# Fitting a minibinder to an alkyl sulfatase C-terminal domain

The surface covered by the binder spanned helices, strands and loops, and mixed hydrophobic side chains with charged ones. It belonged to an alkyl sulfatase C-terminal domain-containing protein from Kocuria turfanensis. All structures and binding effects described here were computed, not measured in a laboratory.

Target sequence: MLAQLTPDQLFDALAVRVDGPRCWHEHLVLELDLTDTGARYRLELRNGVLTHTVAAPGARADAVLHLPAAALPRIAGTVADPAALTAAGVVVDGDVGAVGRLLAALEAPDPGFAIVTP

Starting binder, 93 residues: SDEVFDEFEEMIEEIGKKMNPKEYKKLKKKFRILKKKLKKYPDLEEDFVNAMKILRKIFKKNPNAFEKIAKKMNKTLKKYLKYLEKIEEEEKQ

This is the structural model for those sequences.
Amino acid sequence: MLAQLTPDQLFDALAVRVDGPRCWHEHLVLELDLTDTGARYRLELRNGVLTHTVAAPGARADAVLHLPAAALPRIAGTVADPAALTAAGVVVDGDVGAVGRLLAALEAPDPGFAIVTP
Amino acid sequence: SDEVFDEFEEMIEEIGKKMNPKEYKKLKKKFRILKKKLKKYPDLEEDFVNAMKILRKIFKKNPNAFEKIAKKMNKTLKKYLKYLEKIEEEEKQ
């Protein structure tokens, strides 16, 4: 577990894995609720790029993922489908299919590049 | 638009100082071809610009990782060029 990475660094690592030309027509919004810290992030896949911001109160999302901060690397690591997120303790509220479509837009993890992103 | 591409070219030149000269020349050529072709496709240009901004952000935080960044950049340029070739072929038909 790479606990030394900030959420910003982990989300940038995810963004590098997006295959833009494959998914440039997709528009998906996921909200991440870090249950132990109270921090909330908005991940948006739009125009083939995954971006992140602090979630605005009342902003709409296709799905909300509830997880402890320590579970964030599992999203960035080997987890490929929504059922695996549930097994890792991530609770998904809303459109589970949107989570699957985001994961499908990602290239396989590159272990060497993950070290580069921090 | 042109200013952001100048920033990407500056990053490529910084990385190129530490690259094999033949590989640097190939990378720079791909970037310039792609820059020109993307002007016809504003939505795809926006996509590419945002992807390159992510790479630039990572490079600024981790300049020692220039080899891995150059490798990812080259892969990204190849993917966009291949996709554009498909679009251009379909438009001719």

Every substitution was made in the binder, on the running best at the time.

## Variant 1

Leu55 to Tyr and Tyr83 to Glu gave a large predicted gain, establishing a new running best. The starting design had no reliable docked position. Now Glu83, in helix 4, lay against target Trp24, while Tyr55, in helix 3, made no consistent contact. Neither substitution could be credited alone.

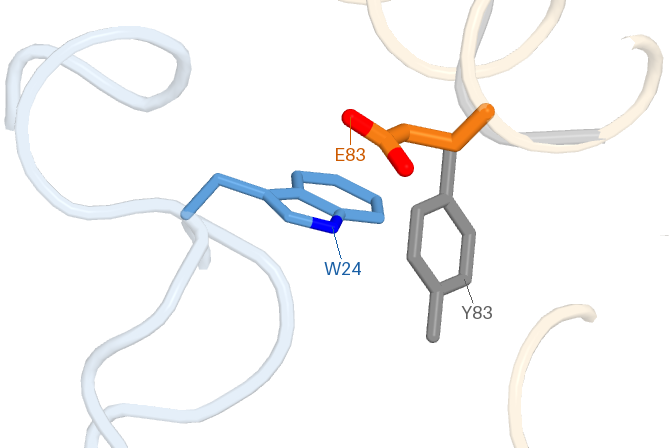
Tyr83 to Glu beside target Trp24, with the old binder superimposed on the new pose (old side chain gray, new orange, target blue). Throughout, dashed lines are the polar contacts of just the one model drawn; the text counts only contacts that most of the models share.

## Variant 2

With Leu44 to Phe, Tyr80 to Val and Glu83 to Met, predicted binding was far weaker. The binder shifted. Phe44 kept contact with target Asn47 but lost Trp24, and Met83 touched target Gly20 and Trp24. Val80 gave up tyrosine's packing on target Trp24 and hydrogen bond to the Asn47 backbone, plausibly because valine is short and lacks a hydroxyl.

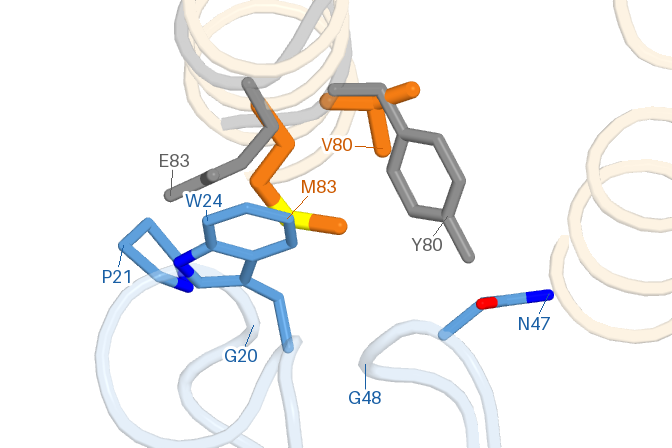
Glu83 to Met and Tyr80 to Val near target Trp24 and Asn47, with the old binder superimposed.

## Variant 3

Glu83 to Lys alone ranked far lower. Lysine still lay against target Trp24, but binder Leu44 lost that ring, and binder Lys72 lost target Phe113 and the Val18 backbone. The charge reversal may have unsettled the wider interface.

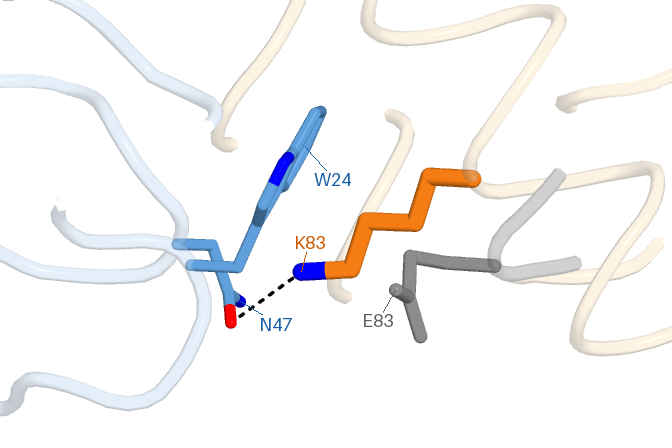
Glu83 to Lys near target Trp24 and Asn47.

## Variant 4

Lys68 to Pro with Glu83 to Arg came out far behind in the prediction. Lys68, in helix 4, had formed a salt bridge with target Asp110 and packed against Gly112 and Phe113; proline only grazed the loop and may have distorted its own helix. Arg83 kept contact with target Trp24 but repeated the charge reversal.

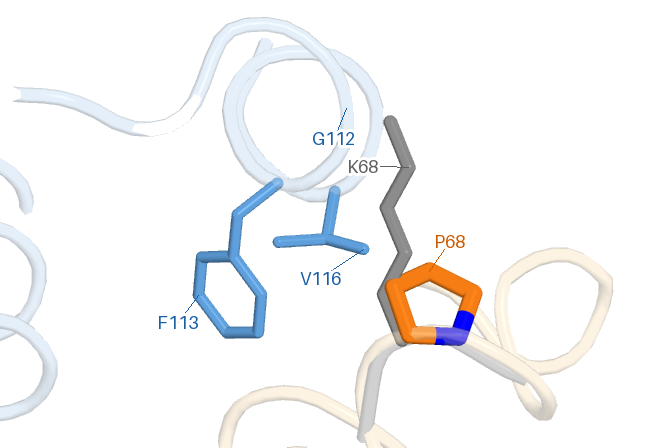
Lys68 to Pro near target Gly112, Phe113 and Val116, with the old binder superimposed.

## Variant 5

Glu46 to Leu, Ala51 to Gln and Lys57 to Ala, all in helix 3, produced a large predicted loss. Gln51 still touched target Val49, as alanine had. Leu46 gave up a salt bridge to target Arg46, and Ala57 those to target Asp8 and Asp12, making lost charge pairing a likely contributor.

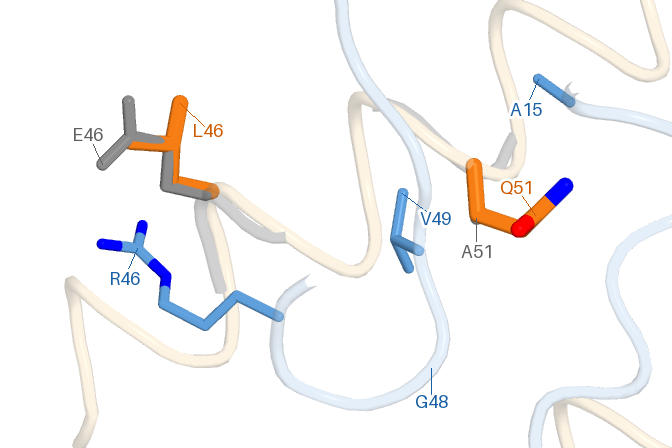
Ala51 to Gln and Glu46 to Leu near target Arg46 and Val49.

## Variant 6

Ile69 to Val and Lys72 to Arg ranked lower. Both helix 4 positions still packed against target Phe113. Arg72 retained lysine's bonds to target Glu107 and the Val16 backbone but missed the Val18 backbone, perhaps because its broad guanidinium group fitted less well.

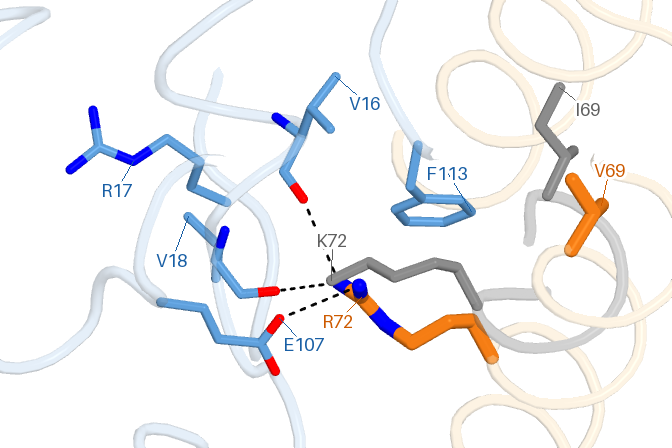
Lys72 to Arg and Ile69 to Val near target Val16, Val18, Glu107 and Phe113.

## Variant 7

Lys57 to Arg was predicted to be advantageous and joined the running best. Lysine had paired with target Asp8 and Asp12, whereas arginine paired only with Asp12. Arginine can engage a carboxylate particularly well, but the contacts alone did not explain the gain.

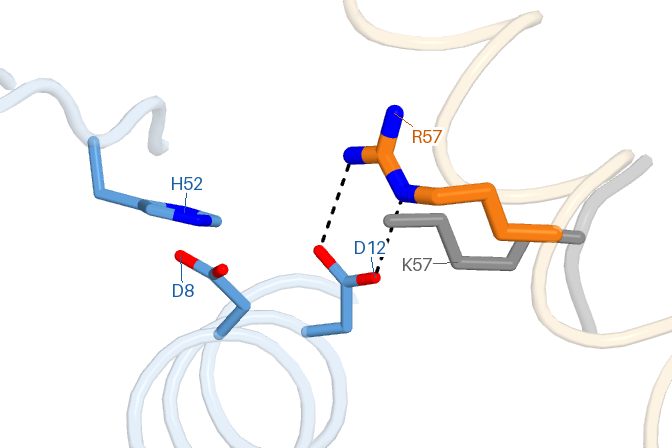
Lys57 to Arg near target Asp8, Asp12 and His52.

## Variant 8

Asn50 to Lys, Tyr55 to Lys and Lys68 to Tyr made predicted binding much weaker. Lys50 kept contact with target Thr51 but brought positive charge near target Arg46, which lost its salt bridge to binder Glu46. Repulsion was therefore a plausible cause. Position 55 still only brushed target Val16, while Tyr68 lost the salt bridge to target Asp110 and reached Val16.

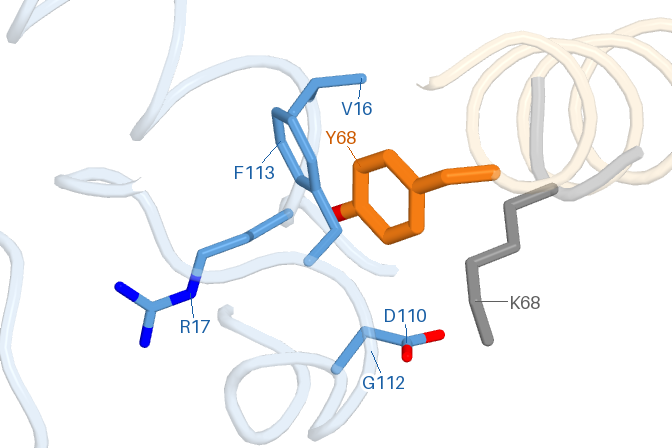
Lys68 to Tyr near target Val16, Asp110 and Phe113.

## Variant 9

Asp47 to Asn, Tyr55 to His and Asn62 to Gly ranked far lower. The binder's new, neutral Asn47 formed backbone hydrogen bonds but lost the salt bridge to target Arg46. In the binder's loop, Gly62 lost asparagine's hydrogen bond to the target Ala114 backbone. His55 lacked tyrosine's faint contact with target Val16. Either lost polar anchor might have mattered.

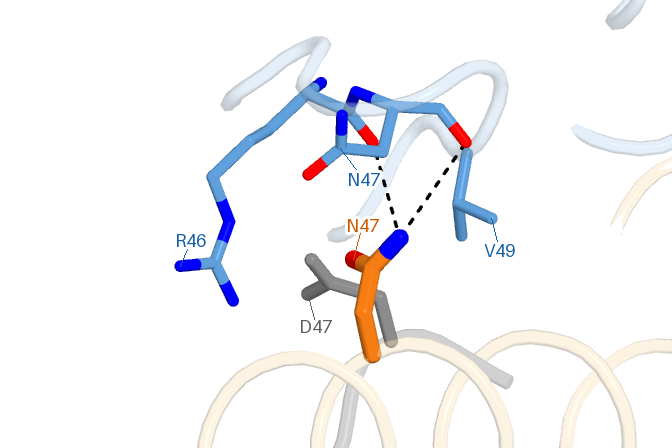
Binder Asp47 to Asn near target Arg46, Asn47 and Val49.

## Variant 10

Tyr55 to Lys with Lys75 to Leu was predicted to be severely damaging. Lys75, in helix 4, had paired with target Asp19 and Glu107 and rested against Pro21; leucine, shorter and uncharged, kept none of this. That seemed the likelier cause, although Lys55 also lost a faint contact with target Val16.

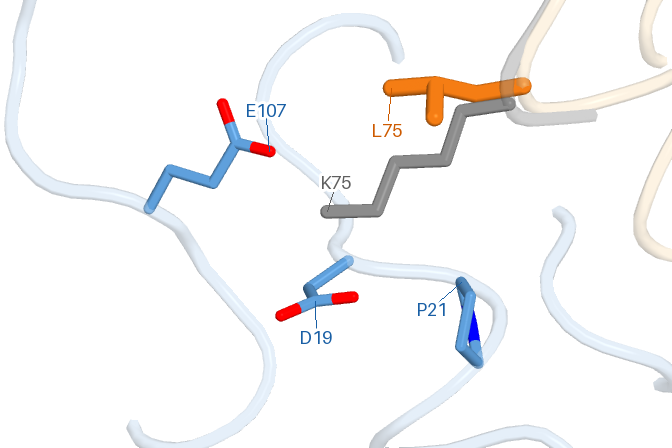
Lys75 to Leu near target Asp19, Pro21 and Glu107.

## Variant 11

Ala65 to Gly was predicted to be tolerated, leaving the ranking about level and the running best unchanged. This loop alanine had only grazed target Gly112 and Phe113, and glycine still brushed Phe113, so the methyl group apparently contributed little.

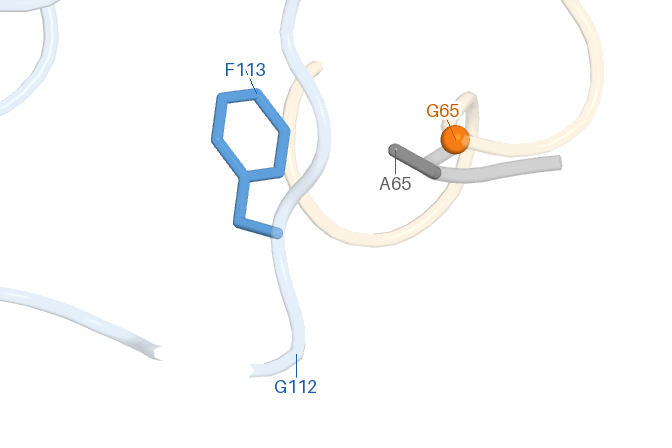
Ala65 to Gly near target Gly112 and Phe113.

## Variant 12

Lys61 to Leu, Glu67 to Asn and Lys68 to Tyr came out ahead in the prediction, and all were carried forward. At the end of helix 3, Leu61 packed against target Gln9 and Val116, where lysine had merely brushed Gln9. Position 67 made no lasting contact before or after.

Tyr68 left target Asp110, Gly112 and Phe113 to pack against Val16 and Ile115, with hydrogen bonds to Glu107 and the Val16 backbone. Better hydrophobic packing may have helped, but tyrosine had also appeared in variant 8, and its contribution was not isolated.

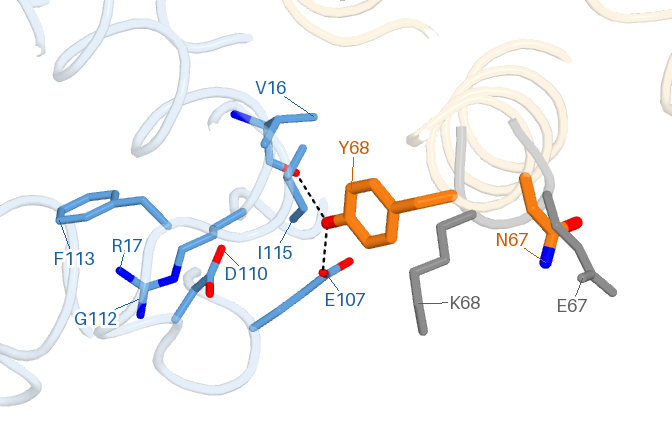
Lys68 to Tyr and Glu67 to Asn, with target Val16, Glu107, Asp110 and Ile115.

## Variant 13

Glu83 to Trp caused a large predicted loss. Tryptophan kept contact with target Trp24 and added Asn47, while binder Leu44 lost both. The bulky ring may have crowded out its neighbour.

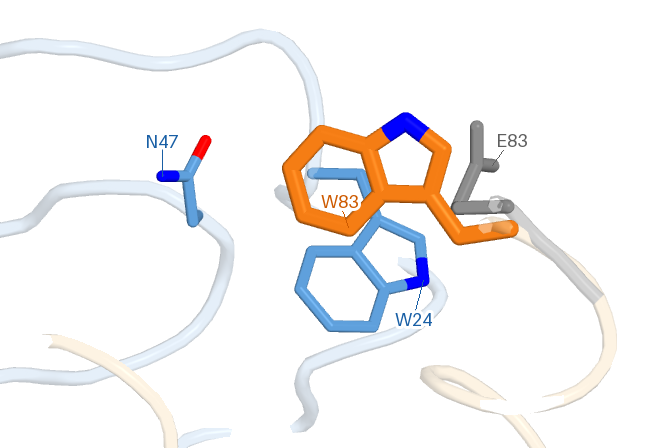
Glu83 to Trp near target Trp24 and Asn47.

## Variant 14

Ala51 to Ile and Tyr68 to Trp ranked lower. Ile51 still touched target Val49. Trp68 kept the packing against target Val16 and Ile115 without tyrosine's hydrogen bonds, and binder Lys72 stopped packing against Val16. Extra bulk at either position could have been responsible.

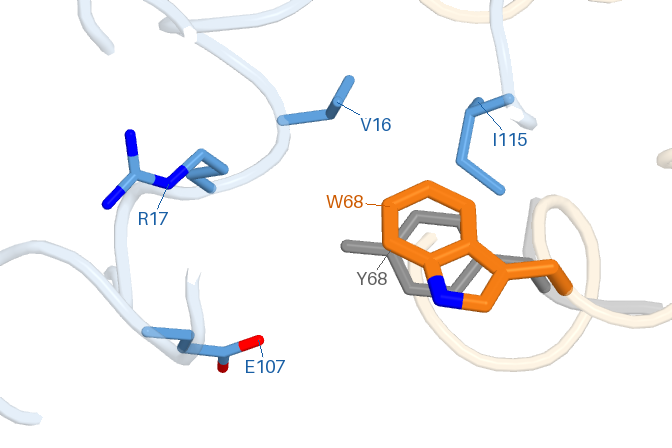
Tyr68 to Trp near target Val16, Glu107 and Ile115.

## Variant 15

For Leu44 to Lys, Tyr55 to Trp and Lys79 to Phe, predicted binding was weaker. Lys44 retained contact with target Trp24 and Asn47, and Phe79 added target Gly20 and Gly48 to Pro21 and Trp24. However, Trp55 loosened its contact with target Val16, and binder Tyr68 and Lys72 lost bonds to the target backbone. Wider coverage apparently did not compensate.

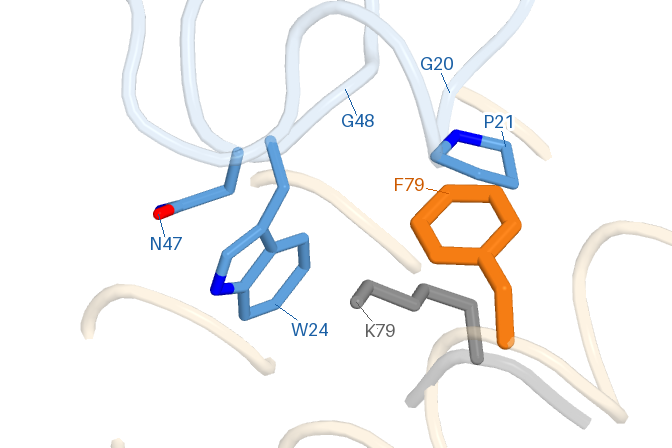
Lys79 to Phe near target Gly20, Pro21, Trp24 and Gly48.

## Variant 16

Tyr68 to Phe ranked about the same and was not retained. Removing the hydroxyl eliminated the hydrogen bonds to target Glu107 and the Val16 backbone but preserved packing against Val16 and Ile115. The ring therefore seemed to matter more than those bonds.

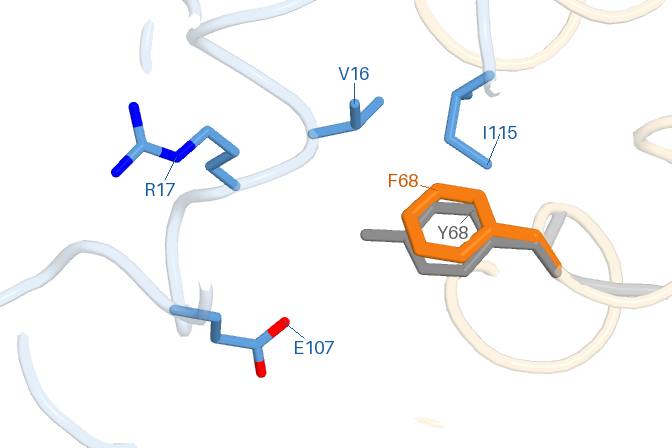
Tyr68 to Phe near target Val16, Glu107 and Ile115.

## Variant 17

Asp47 to His with Glu83 to Lys fell far behind in the prediction. The binder could no longer be placed reliably. Asp47 had bonded to target Arg46 and Asn47, and Glu83 had rested against target Trp24. Since Lys83 had already fared badly alone, histidine's share was unclear.

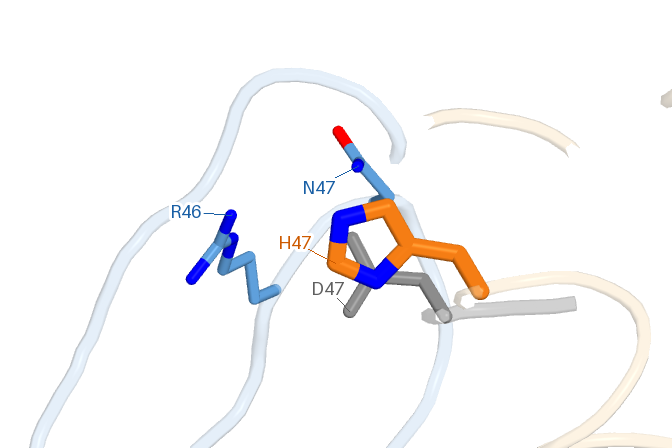
Binder Asp47 to His near target Arg46 and Asn47.

## Variant 18

Glu83 to Phe was predicted to be highly damaging. Phenylalanine packed against target Trp24 as glutamate had. Binder Tyr68 lost its bond to the target backbone, but variant 16 had suggested that bond was dispensable. The contacts left this result unexplained, though every replacement of Glu83 had removed a negative charge.

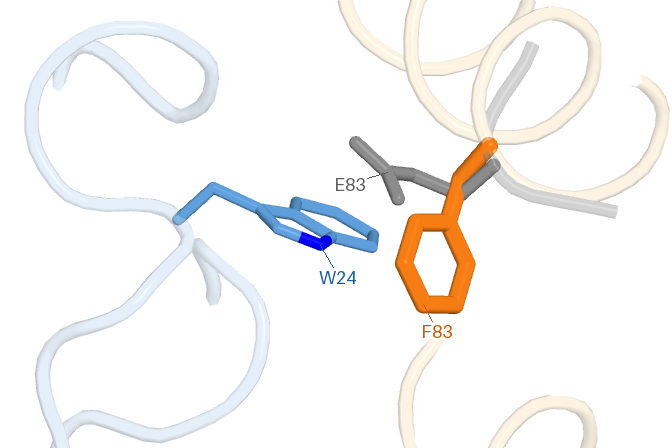
Glu83 to Phe beside target Trp24.

## Variant 19

Lys72 to Asn brought a predicted loss. Asparagine still touched target Val16 but lost the salt bridge to Glu107 and the hydrogen bonds to the Val16 and Val18 backbone. Binder Lys75 also parted from target Asp19. Lysine's reach and compact charged tip probably suited this site better than either asparagine or arginine.

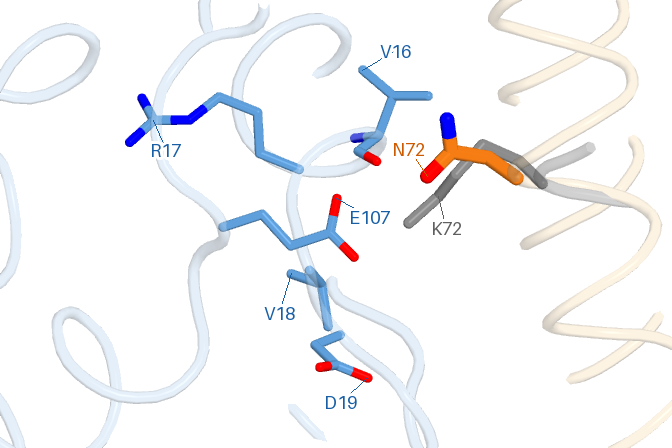
Lys72 to Asn near target Val16, Val18, Asp19 and Glu107.

## The final design

Variant 12 was the best overall, ranking far higher than the start with a confidently predicted interface. It carried Tyr55, Arg57, Leu61, Asn67, Tyr68 and Glu83.

Final sequence: SDEVFDEFEEMIEEIGKKMNPKEYKKLKKKFRILKKKLKKYPDLEEDFVNAMKIYRRIFKLNPNAFNYIAKKMNKTLKKYLKELEKIEEEEKQ

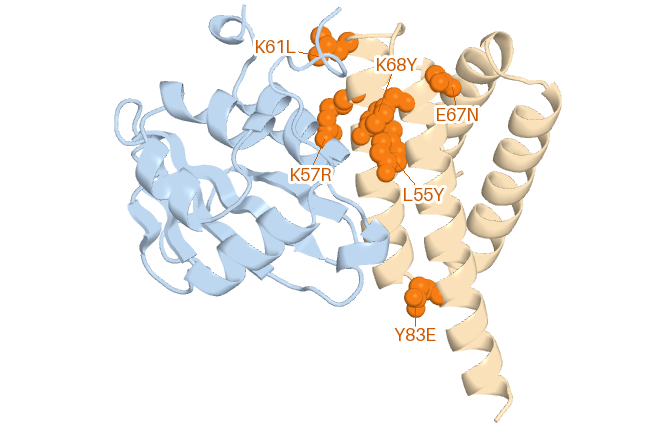
The whole final complex, with the target pale blue, the binder pale orange and side chains that differ from the start as orange spheres.

## What the predictions favored

The favored binder covered target Val16, Ile115 and Val116 with hydrophobic side chains: Tyr55, Ile58, Leu61 and either tyrosine or phenylalanine at 68. Binder Leu44, Lys79, Tyr80 and Glu83 surrounded target Trp24, and the small Ala51 faced target Val49.

Complementary charges bordered this packing. Binder Glu46 and Asp47 met target Arg46, Arg57 met target Asp12, Lys72 met target Glu107, and Lys75 met target Asp19. Binder Asn62 and Lys72 also bonded to the target backbone.

The clearest preferences, from single substitutions, were arginine over lysine at binder position 57, lysine over asparagine at 72, and glutamate over lysine, tryptophan or phenylalanine at 83. Combined substitutions argued more tentatively for avoiding positive charge near target Arg46, proline in helix 4, extra bulk at binder position 51, and removal of the polar groups at 46, 47, 62, 75 and 80.